A binder for this site on the universal stress protein from Companilactobacillus faced a mixed chemical problem. A helix and the loop after it presented nonpolar side chains and backbone groups, with acidic and basic residues close by. Covering such a surface displaces water, which is useful over nonpolar groups but costly for polar ones left without a partner. All structures and binding effects described here were computed, and none was measured.

Target sequence: MLKNILVAIDGSQNSNRAFNQALKLAQTQKANLYLVRVVEDYYLNEDDGILQMENYSDNPEVIKARDDLNNKSLMTVFPIRDTFLRIGDPKKIIATYLVRGLKIDLLVVGRFGKDFINRKKIGSNANFFKQNAPCKVRIIE

Starting minibinder, 82 residues long: MKKEKIKLSRKNYREGVKIIRELKIRIYDVSIRITELRERLEKGENSEEIIEEIEELEPILAILLAILSYIYGNFEFVDDKL

This is the structural model for those sequences.
């Protein structure tokens, strides 16, 4: 029985499909739905993420990420329990920090990242989560 | 008569989205509880305590919905929605 679903979004059409499928699943299972967007910055090793967001408030990618999270939160009738905007390493933030801290039963991600050239190749983040996350992972096409 | 919605700064917009999300969570949780209680009544678990809880929750739900409607009617909360 699913209780907590986390979906990782990156602004791509593929991740939007992942969000929509996670939303339907959360509604039918009456599960809590959580949303994360990680802006990649491998110079930051902070798992808490938010303490340095003020320094990035004018960054165009951060602005787009925040707008994407806000839009998804406003456009759905089914509630998004919480949203997470983070800057750093998505593998560590999602698999190590968020999945464990929220007791996620299912992580939903898109098959490809926001910049994929070869559609036959799974994204490195999606592959990492499938092999290493301490929960079920569903990769959405 | 046209009433213009209040436009929010980007910071106040973020706080408004958080408030709306929390309000939707509360609305959903109350709605689910009422639905569960009504299903128990339909199955014959007829108790004064179930009826009383429904009667306490229904005005709360109405208030929450009225608040959400007021917010959407008076504030702009979508940057790229048309």
């Amino acid at each position: 029985m699913l209780k907590n679903i986390l979906v990782a979004i990156d602004g791509s059409q593929n991740s939007n499909r992942a969000f929509n499928q996670a939303l339907k699943l959360a509604q039918t299972q009456k599960a809590n739905l959580y949303l994360v967007r990680v802006v990649e910055d491998y110079y930051l090793n902070e798992d808490d993420g938010i303490l340095q967001m003020e320094n990035y408030s004018d960054n165009p990618e951060v602005i787009k990420a925040r707008d994407d999270l806000n839009n998804k939160s406003l456009m759905t009738v089914f509630p998004i329990r919480d949203t997470f905007l983070r800057i750093g390493d998505p593998k560590k933030i999602i698999a190590t920090y968020l999945v464990r801290g929220l007791k996620i039963d299912l992580l939903v991600v898109g098959r490809f990242g926001k910049d994929f050239i070869n559609r036959k190749k799974i994204g490195s983040n999606a592959n990492f989560f499938k092999q290493n996350a301490p929960c079920k992972v569903r990769i959405i096409e | 008569m046209k009433k213009e919605k209040i436009k929010l700064s980007r910071k106040n917009y973020r706080e408004g989205v958080k408030i709306i999300r929390e309000l939707k969570i509360r609305i959903y949780d109350v709605s689910i509880r009422i639905t569960e209680l009504r299903e128990r009544l339909e199955k014959g678990e007829n108790s004064e305590e179930i009826i009383e809880e429904i009667e306490e929750l229904e005005p709360i739900l109405a208030i929450l919905l009225a608040i959400l409607s007021y917010i959407y009617g008076n504030f702009e909360f979508v940057d790229d929605k048309l």

The binder's first helix supplied most of the starting interface. Its Y13, V17 and I20 lay against target L74, while its I25 and Y28 met target P79. Binder K24 hydrogen-bonded to the target backbone, and binder R10, R21 and D29 formed salt bridges. Each mutant was made from, and compared with, the working design, meaning the best sequence up to that point.

## Mutant 1: R14W+R21Y

With R14W+R21Y in the first helix, predicted binding was weaker. Binder R14 had rested against target R66, while R21 had touched target I80, hydrogen-bonded to the backbone of R81 and formed a salt bridge with D82. The mutant could not be placed reliably. Losing the salt bridge was a plausible cost, but the two substitutions were not separated.

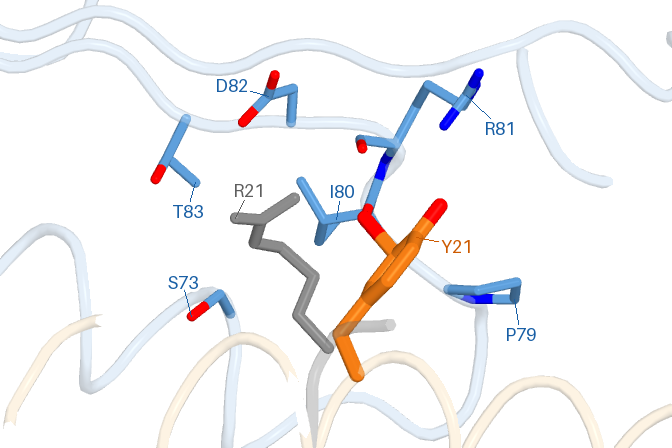
R21Y near target I80, R81 and D82, with the old side chain in gray, the new one in orange and target residues in blue. Each close-up shows one of several predicted models, with close polar atoms joined by dashes; the text goes by what most predictions agree on, which may be fewer bonds.

## Mutant 2: I25R

The calculation disfavored I25R, further along the same helix. Isoleucine had packed against target P79 and R81, and no dependable arrangement emerged for its replacement. Arginine may have spoiled that nonpolar fit while bringing a positive charge close to another.

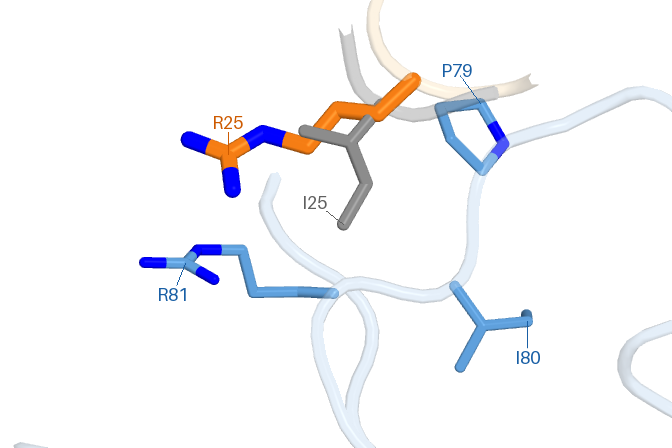
I25R beside target P79, I80 and R81.

## Mutant 3: D79V

D79V, in the binder's C-terminal loop, made predicted binding stronger. The aspartate had sat near target D67, a like charge, whereas valine lightly brushed target L74 and M75. Relief of repulsion and a more suitable neighbor for those nonpolar residues probably outweighed the loss of packing between binder Y13 and target L74. D79V entered the working design.

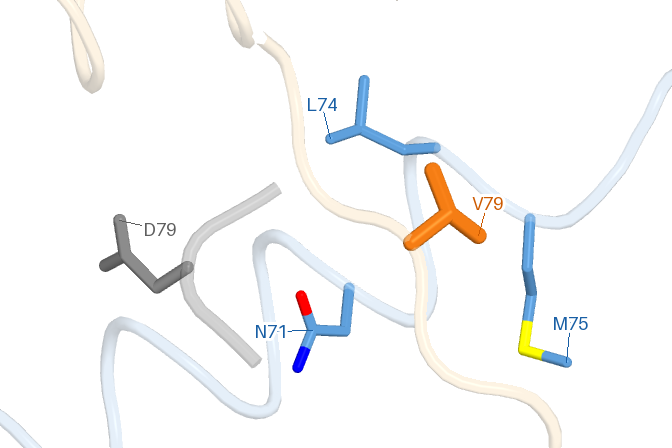
D79V near target N71, L74 and M75, with the old binder laid onto the new pose.

## Mutant 4: R14M

Predicted binding was about the same with R14M. Methionine kept the packing against target R66 without arginine's like charge, and binder D80 gained packing and a hydrogen bond with target N71. These apparent gains did not explain the flat result, which suggested that removing the positive charge was not enough. The working design kept R14.

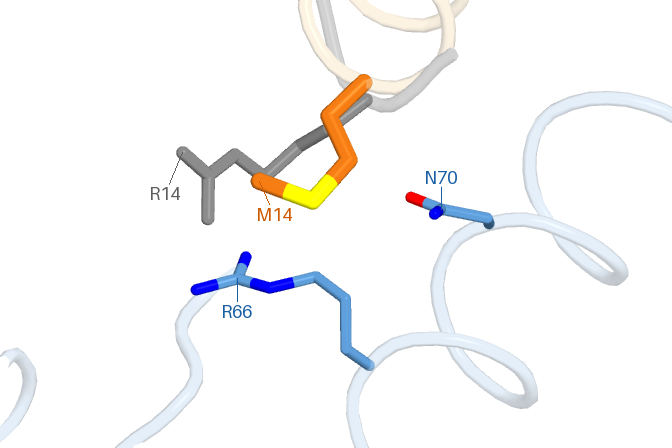
R14M beside target R66 and N70.

## Mutant 5: D80N+L82G

The loop pair D80N+L82G was strongly disfavored by the calculation. Binder D80 had only grazed target M75, while binder L82 had packed against it. No trustworthy complex was obtained. Glycine offers no side chain for packing and makes a chain more flexible, although this pair alone could not assign the loss to either position.

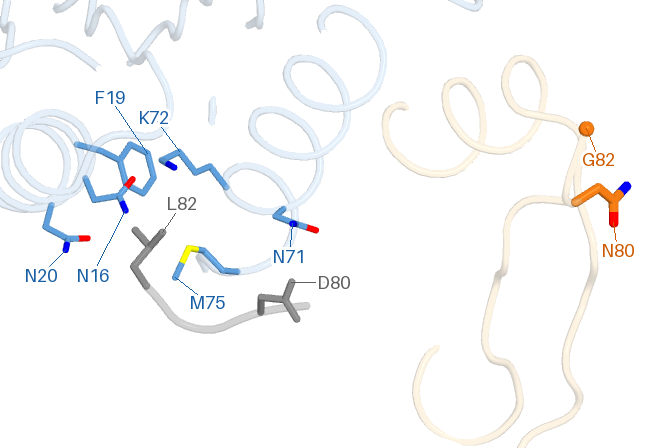
D80N+L82G laid onto the earlier design's pose, near target F19, N71, K72 and M75.

## Mutant 6: L82N

L82N alone left predicted binding much weaker. The terminal leucine had lain against target M75, and the mutant's position on the target was uncertain. Asparagine is roughly similar in size but carries a polar amide, so the nonpolar character of leucine appeared to matter.

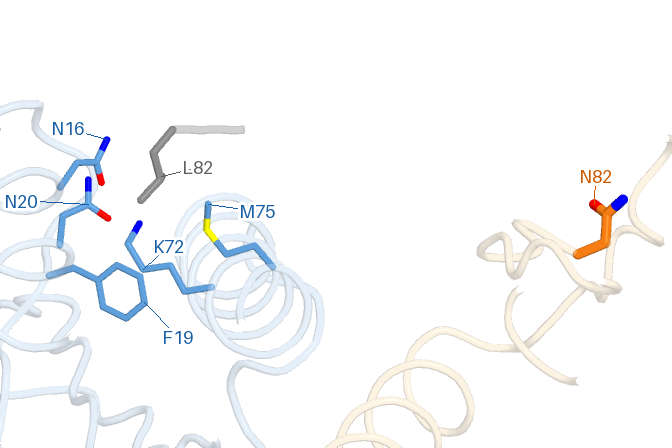
L82N superposed on the earlier pose, among target N16, F19, N20, K72 and M75.

## Mutant 7: I25S

Back in the first helix, I25S weakened predicted binding greatly. The calculation gave no reliable geometry, but serine is short and polar and probably could not replace isoleucine against target P79 and R81. Together with I25R, this pointed to a preference for nonpolar bulk here.

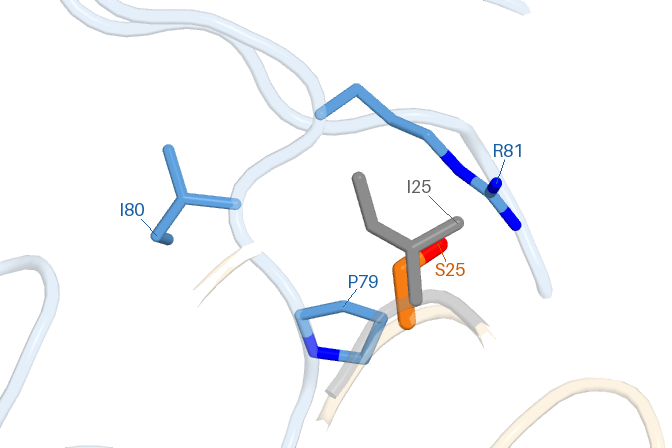
I25S placed on the earlier pose, beside target P79, I80 and R81.

## Mutant 8: R10K+D80H

R10K+D80H changed both helix and loop, and predicted binding became much stronger. Binder R10, paired with target D67 at the start, had formed a salt bridge with target D58 in the working design; K10 held no steady contact. In the loop, the faint contact of D80 with target M75 gave way to a hydrogen bond from the backbone of H80 to target N71.

Because that bond used the backbone, histidine may have acted by influencing how the loop sat, though this mutant did not isolate its share. Both substitutions were carried forward.

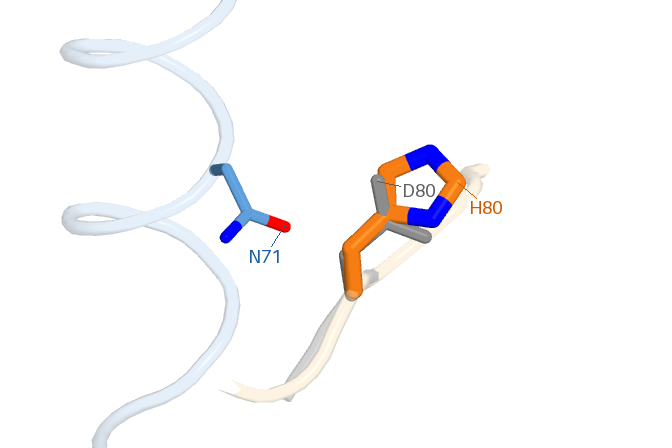
D80H beside target N71.

## Mutant 9: E22D+L82N

The calculation heavily disfavored E22D+L82N. Binder E22, in the first helix, had no lasting target contact, whereas L82 now nestled among target N16, F19, K72 and M75. The mutant yielded no credible placement. Given the result for L82N alone, losing leucine could have accounted for the decline, leaving the effect of E22D unknown.

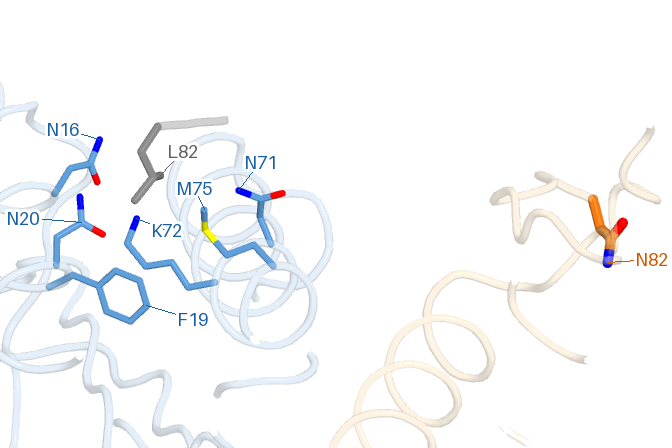
L82N overlaid on the earlier pose, near target N16, F19, K72 and M75.

## Mutant 10: D29E+L82N

Predicted binding was far weaker for D29E+L82N. Binder D29, in the first helix, had formed a salt bridge with target R81, and glutamate retained the charge on a longer side chain. Without a dependable model, it was unclear whether the bridge survived. The accompanying loss of leucine prevented any separate verdict on D29E.

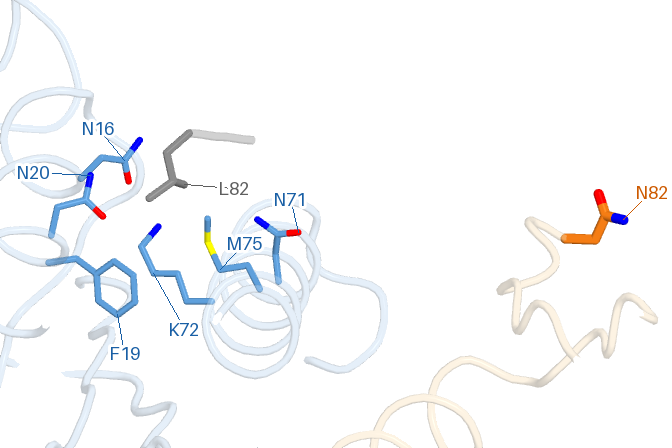
L82N set onto the earlier pose, with target N16, F19, K72 and M75 around it.

## Mutant 11: H80D

The reversion H80D made predicted binding much weaker. The backbone hydrogen bond to target N71 disappeared, and aspartate made only a glancing contact there. Since K10 stayed in place, this mutant isolated position 80 and supported histidine as an important part of the earlier gain from R10K+D80H.

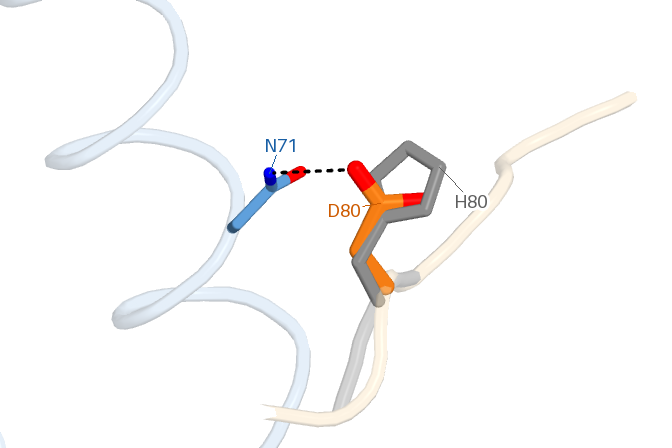
H80D next to target N71.

## Mutant 12: Y13F+R21Y

Y13F+R21Y, both in the first helix, was sharply disfavored by the calculation. Binder Y13 had only skimmed target N70 and L74, while R21 had engaged target I80, R81 and D82. New contacts could not be assigned with confidence. Suspicion fell on R21Y because arginine had more to lose, but again it came with another substitution.

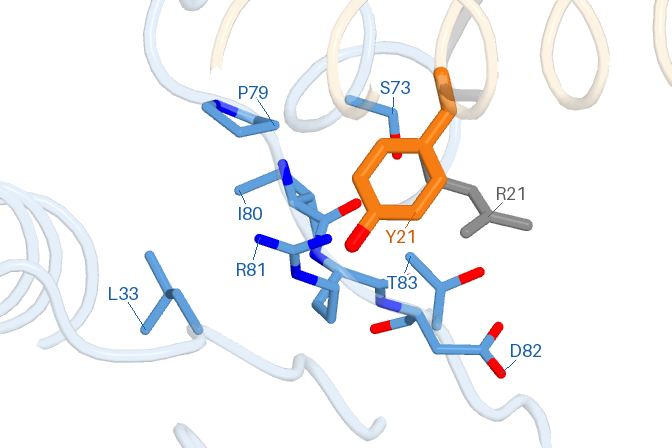
R21Y laid onto the earlier pose, near target S73, I80, R81 and D82.

## Mutant 13: R21V

With R21V alone, predicted binding was much weaker. Valine scarcely reached target S73 and I80, and both the salt bridge to target D82 and the hydrogen bond to the backbone of target R81 were gone. The position appeared to need arginine's reach and its charged, hydrogen-donating tip, neither of which valine supplies.

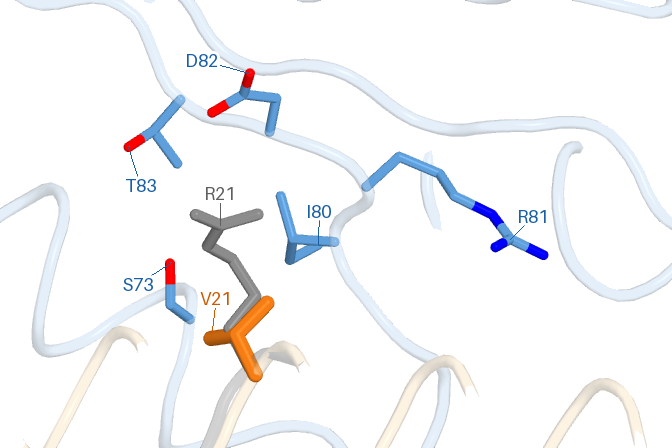
R21V with target S73, I80, R81, D82 and T83.

## Mutant 14: H80L

H80L in the loop was strongly disfavored by the calculation. H80 had bonded through its backbone to target N71, and the mutant had no well-defined bound arrangement. Leucine has the same backbone groups and no negative charge, so avoiding aspartate seemed insufficient. Histidine's shape or polarity may have mattered, but the contacts did not show how.

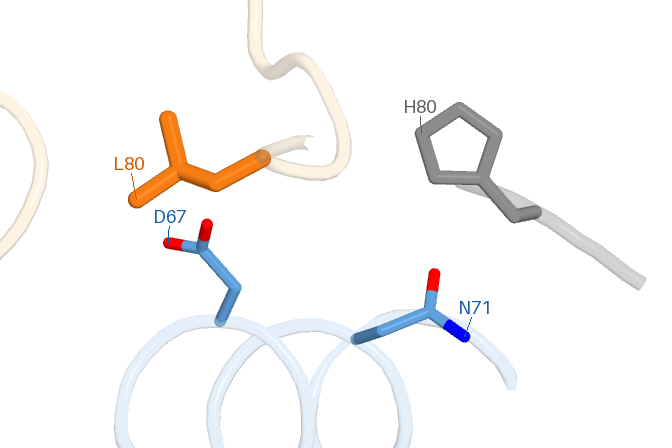
H80L superposed on the earlier pose, near target D67 and N71.

## Mutant 15: D29T

Much weaker predicted binding followed D29T. Aspartate had paired with target R81, and the threonine mutant could not be positioned with any certainty. A neutral hydroxyl cannot form that salt bridge, and threonine's branching also suits helices poorly, so either effect could have contributed.

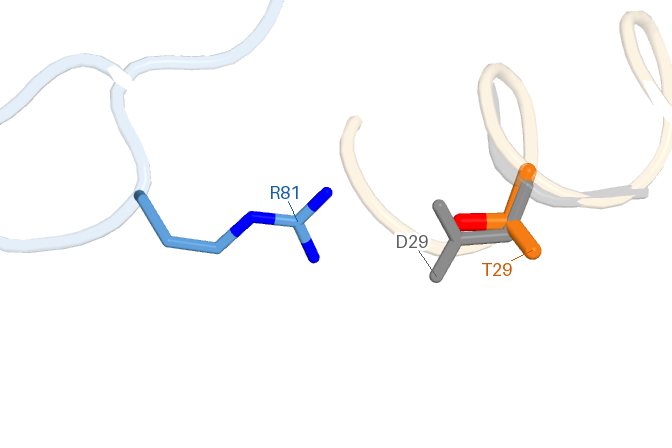
D29T placed on the earlier pose, beside target R81.

## Mutant 16: R14D+H80D

R14D+H80D left predicted binding essentially unchanged. Binder D14 still packed against target R66 and gained a hydrogen bond to target N70, though it lay near the like charge of target D67. Binder K10 gained a salt bridge with D67.

In the loop, the hydrogen bond to target N71 dwindled to a light touch, and binder L82 lost its packing against target F19. Since H80D alone had been costly, the result suggested that opposing effects had cancelled. The working design stayed as it was.

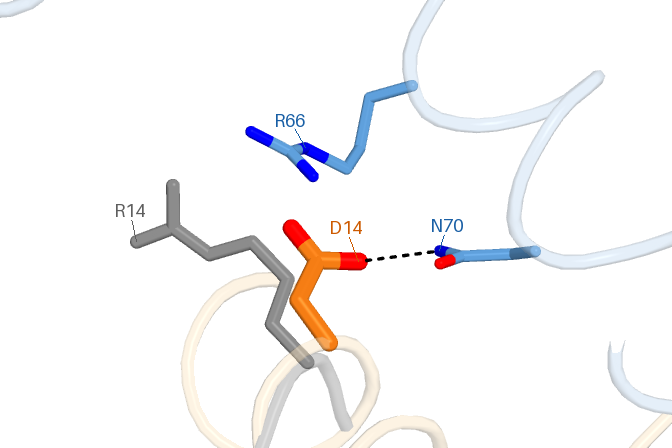
R14D beside target R66 and N70.

## Mutant 17: R14D

On its own, R14D was favored by the calculation. Aspartate kept the packing against target R66, removed the pairing of positive charges and hydrogen-bonded to target N70. Binder K10 again formed a salt bridge with target D67, this time with H80 retained. Methionine had removed the same charge without benefit, so the gain probably reflected the negative charge or the new polar contacts. R14D joined the working design.

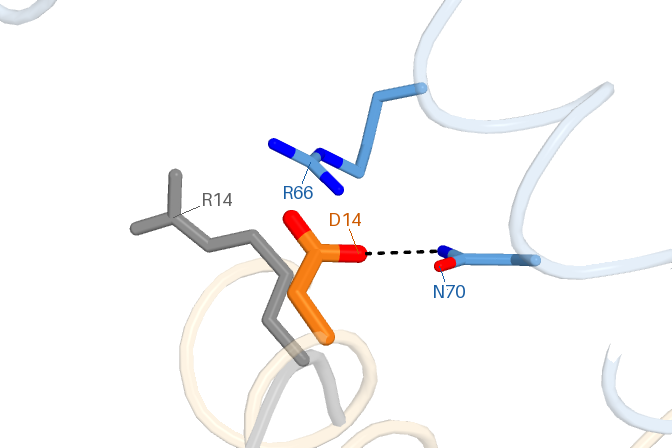
R14D with neighboring target residues R66 and N70.

## Mutant 18: L82N

In this background, L82N gave far weaker predicted binding. Leucine had packed against target N16, F19, K72 and M75, whereas asparagine found no stable partner. Binder F77 also lost its packing against target L74, as did binder V79 against target L74 and M75.

New contacts from binder K24 to target P79 and from binder Y72 to the backbone of target L74 did not compensate. The terminal leucine thus seemed to anchor the surrounding loop, and it was retained.

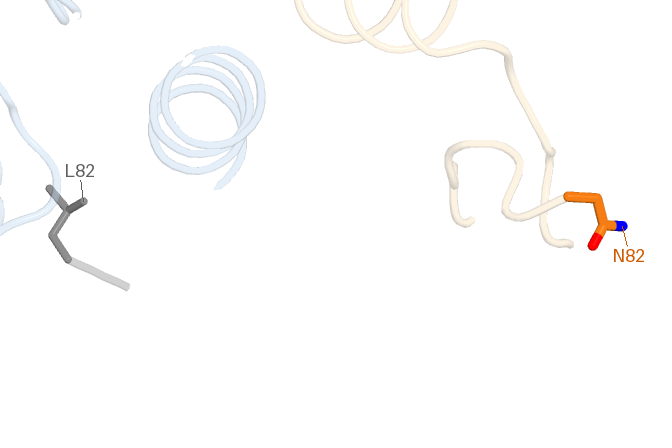
L82N with the old binder laid onto the new pose and no target residue close enough to be drawn.

## What this target wanted from a binder

The best design overall was mutant 17, carrying R10K+R14D+D79V+D80H. Its predicted binding was much stronger than that of the start, and its interface was modelled with confidence.

Final sequence: MKKEKIKLSKKNYDEGVKIIRELKIRIYDVSIRITELRERLEKGENSEEIIEEIEELEPILAILLAILSYIYGNFEFVVHKL

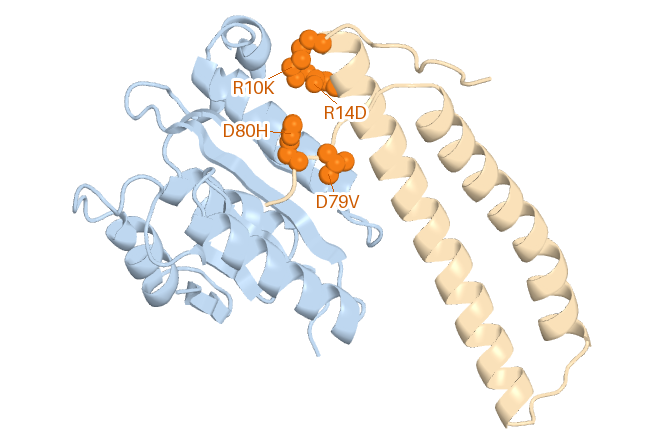
The whole final complex, with the target in pale blue, the binder in pale orange and side chains that differ from the start as orange spheres.

Along the binder's first helix, the predictions favored charges matched to their neighbors: aspartate at 14 near target R66 and N70, arginine at 21 reaching target D82, and aspartate at 29 facing target R81. They also favored nonpolar isoleucine at 25 against target P79 and R81. Binder V17, I20 and Y28 supplied further packing, K24 bonded to the target backbone and K10 paired with target D67, although none of these was varied alone.

In the binder's terminal loop, the predictions favored valine at 79 against target L74 and M75, histidine at 80 with its backbone bonded to target N71, and leucine at 82 among target N16, F19, K72 and M75. They argued against aspartate at binder positions 79 and 80, leucine at 80, polar replacements at 25 or 82, and giving up the salt bridges at 21 and 29.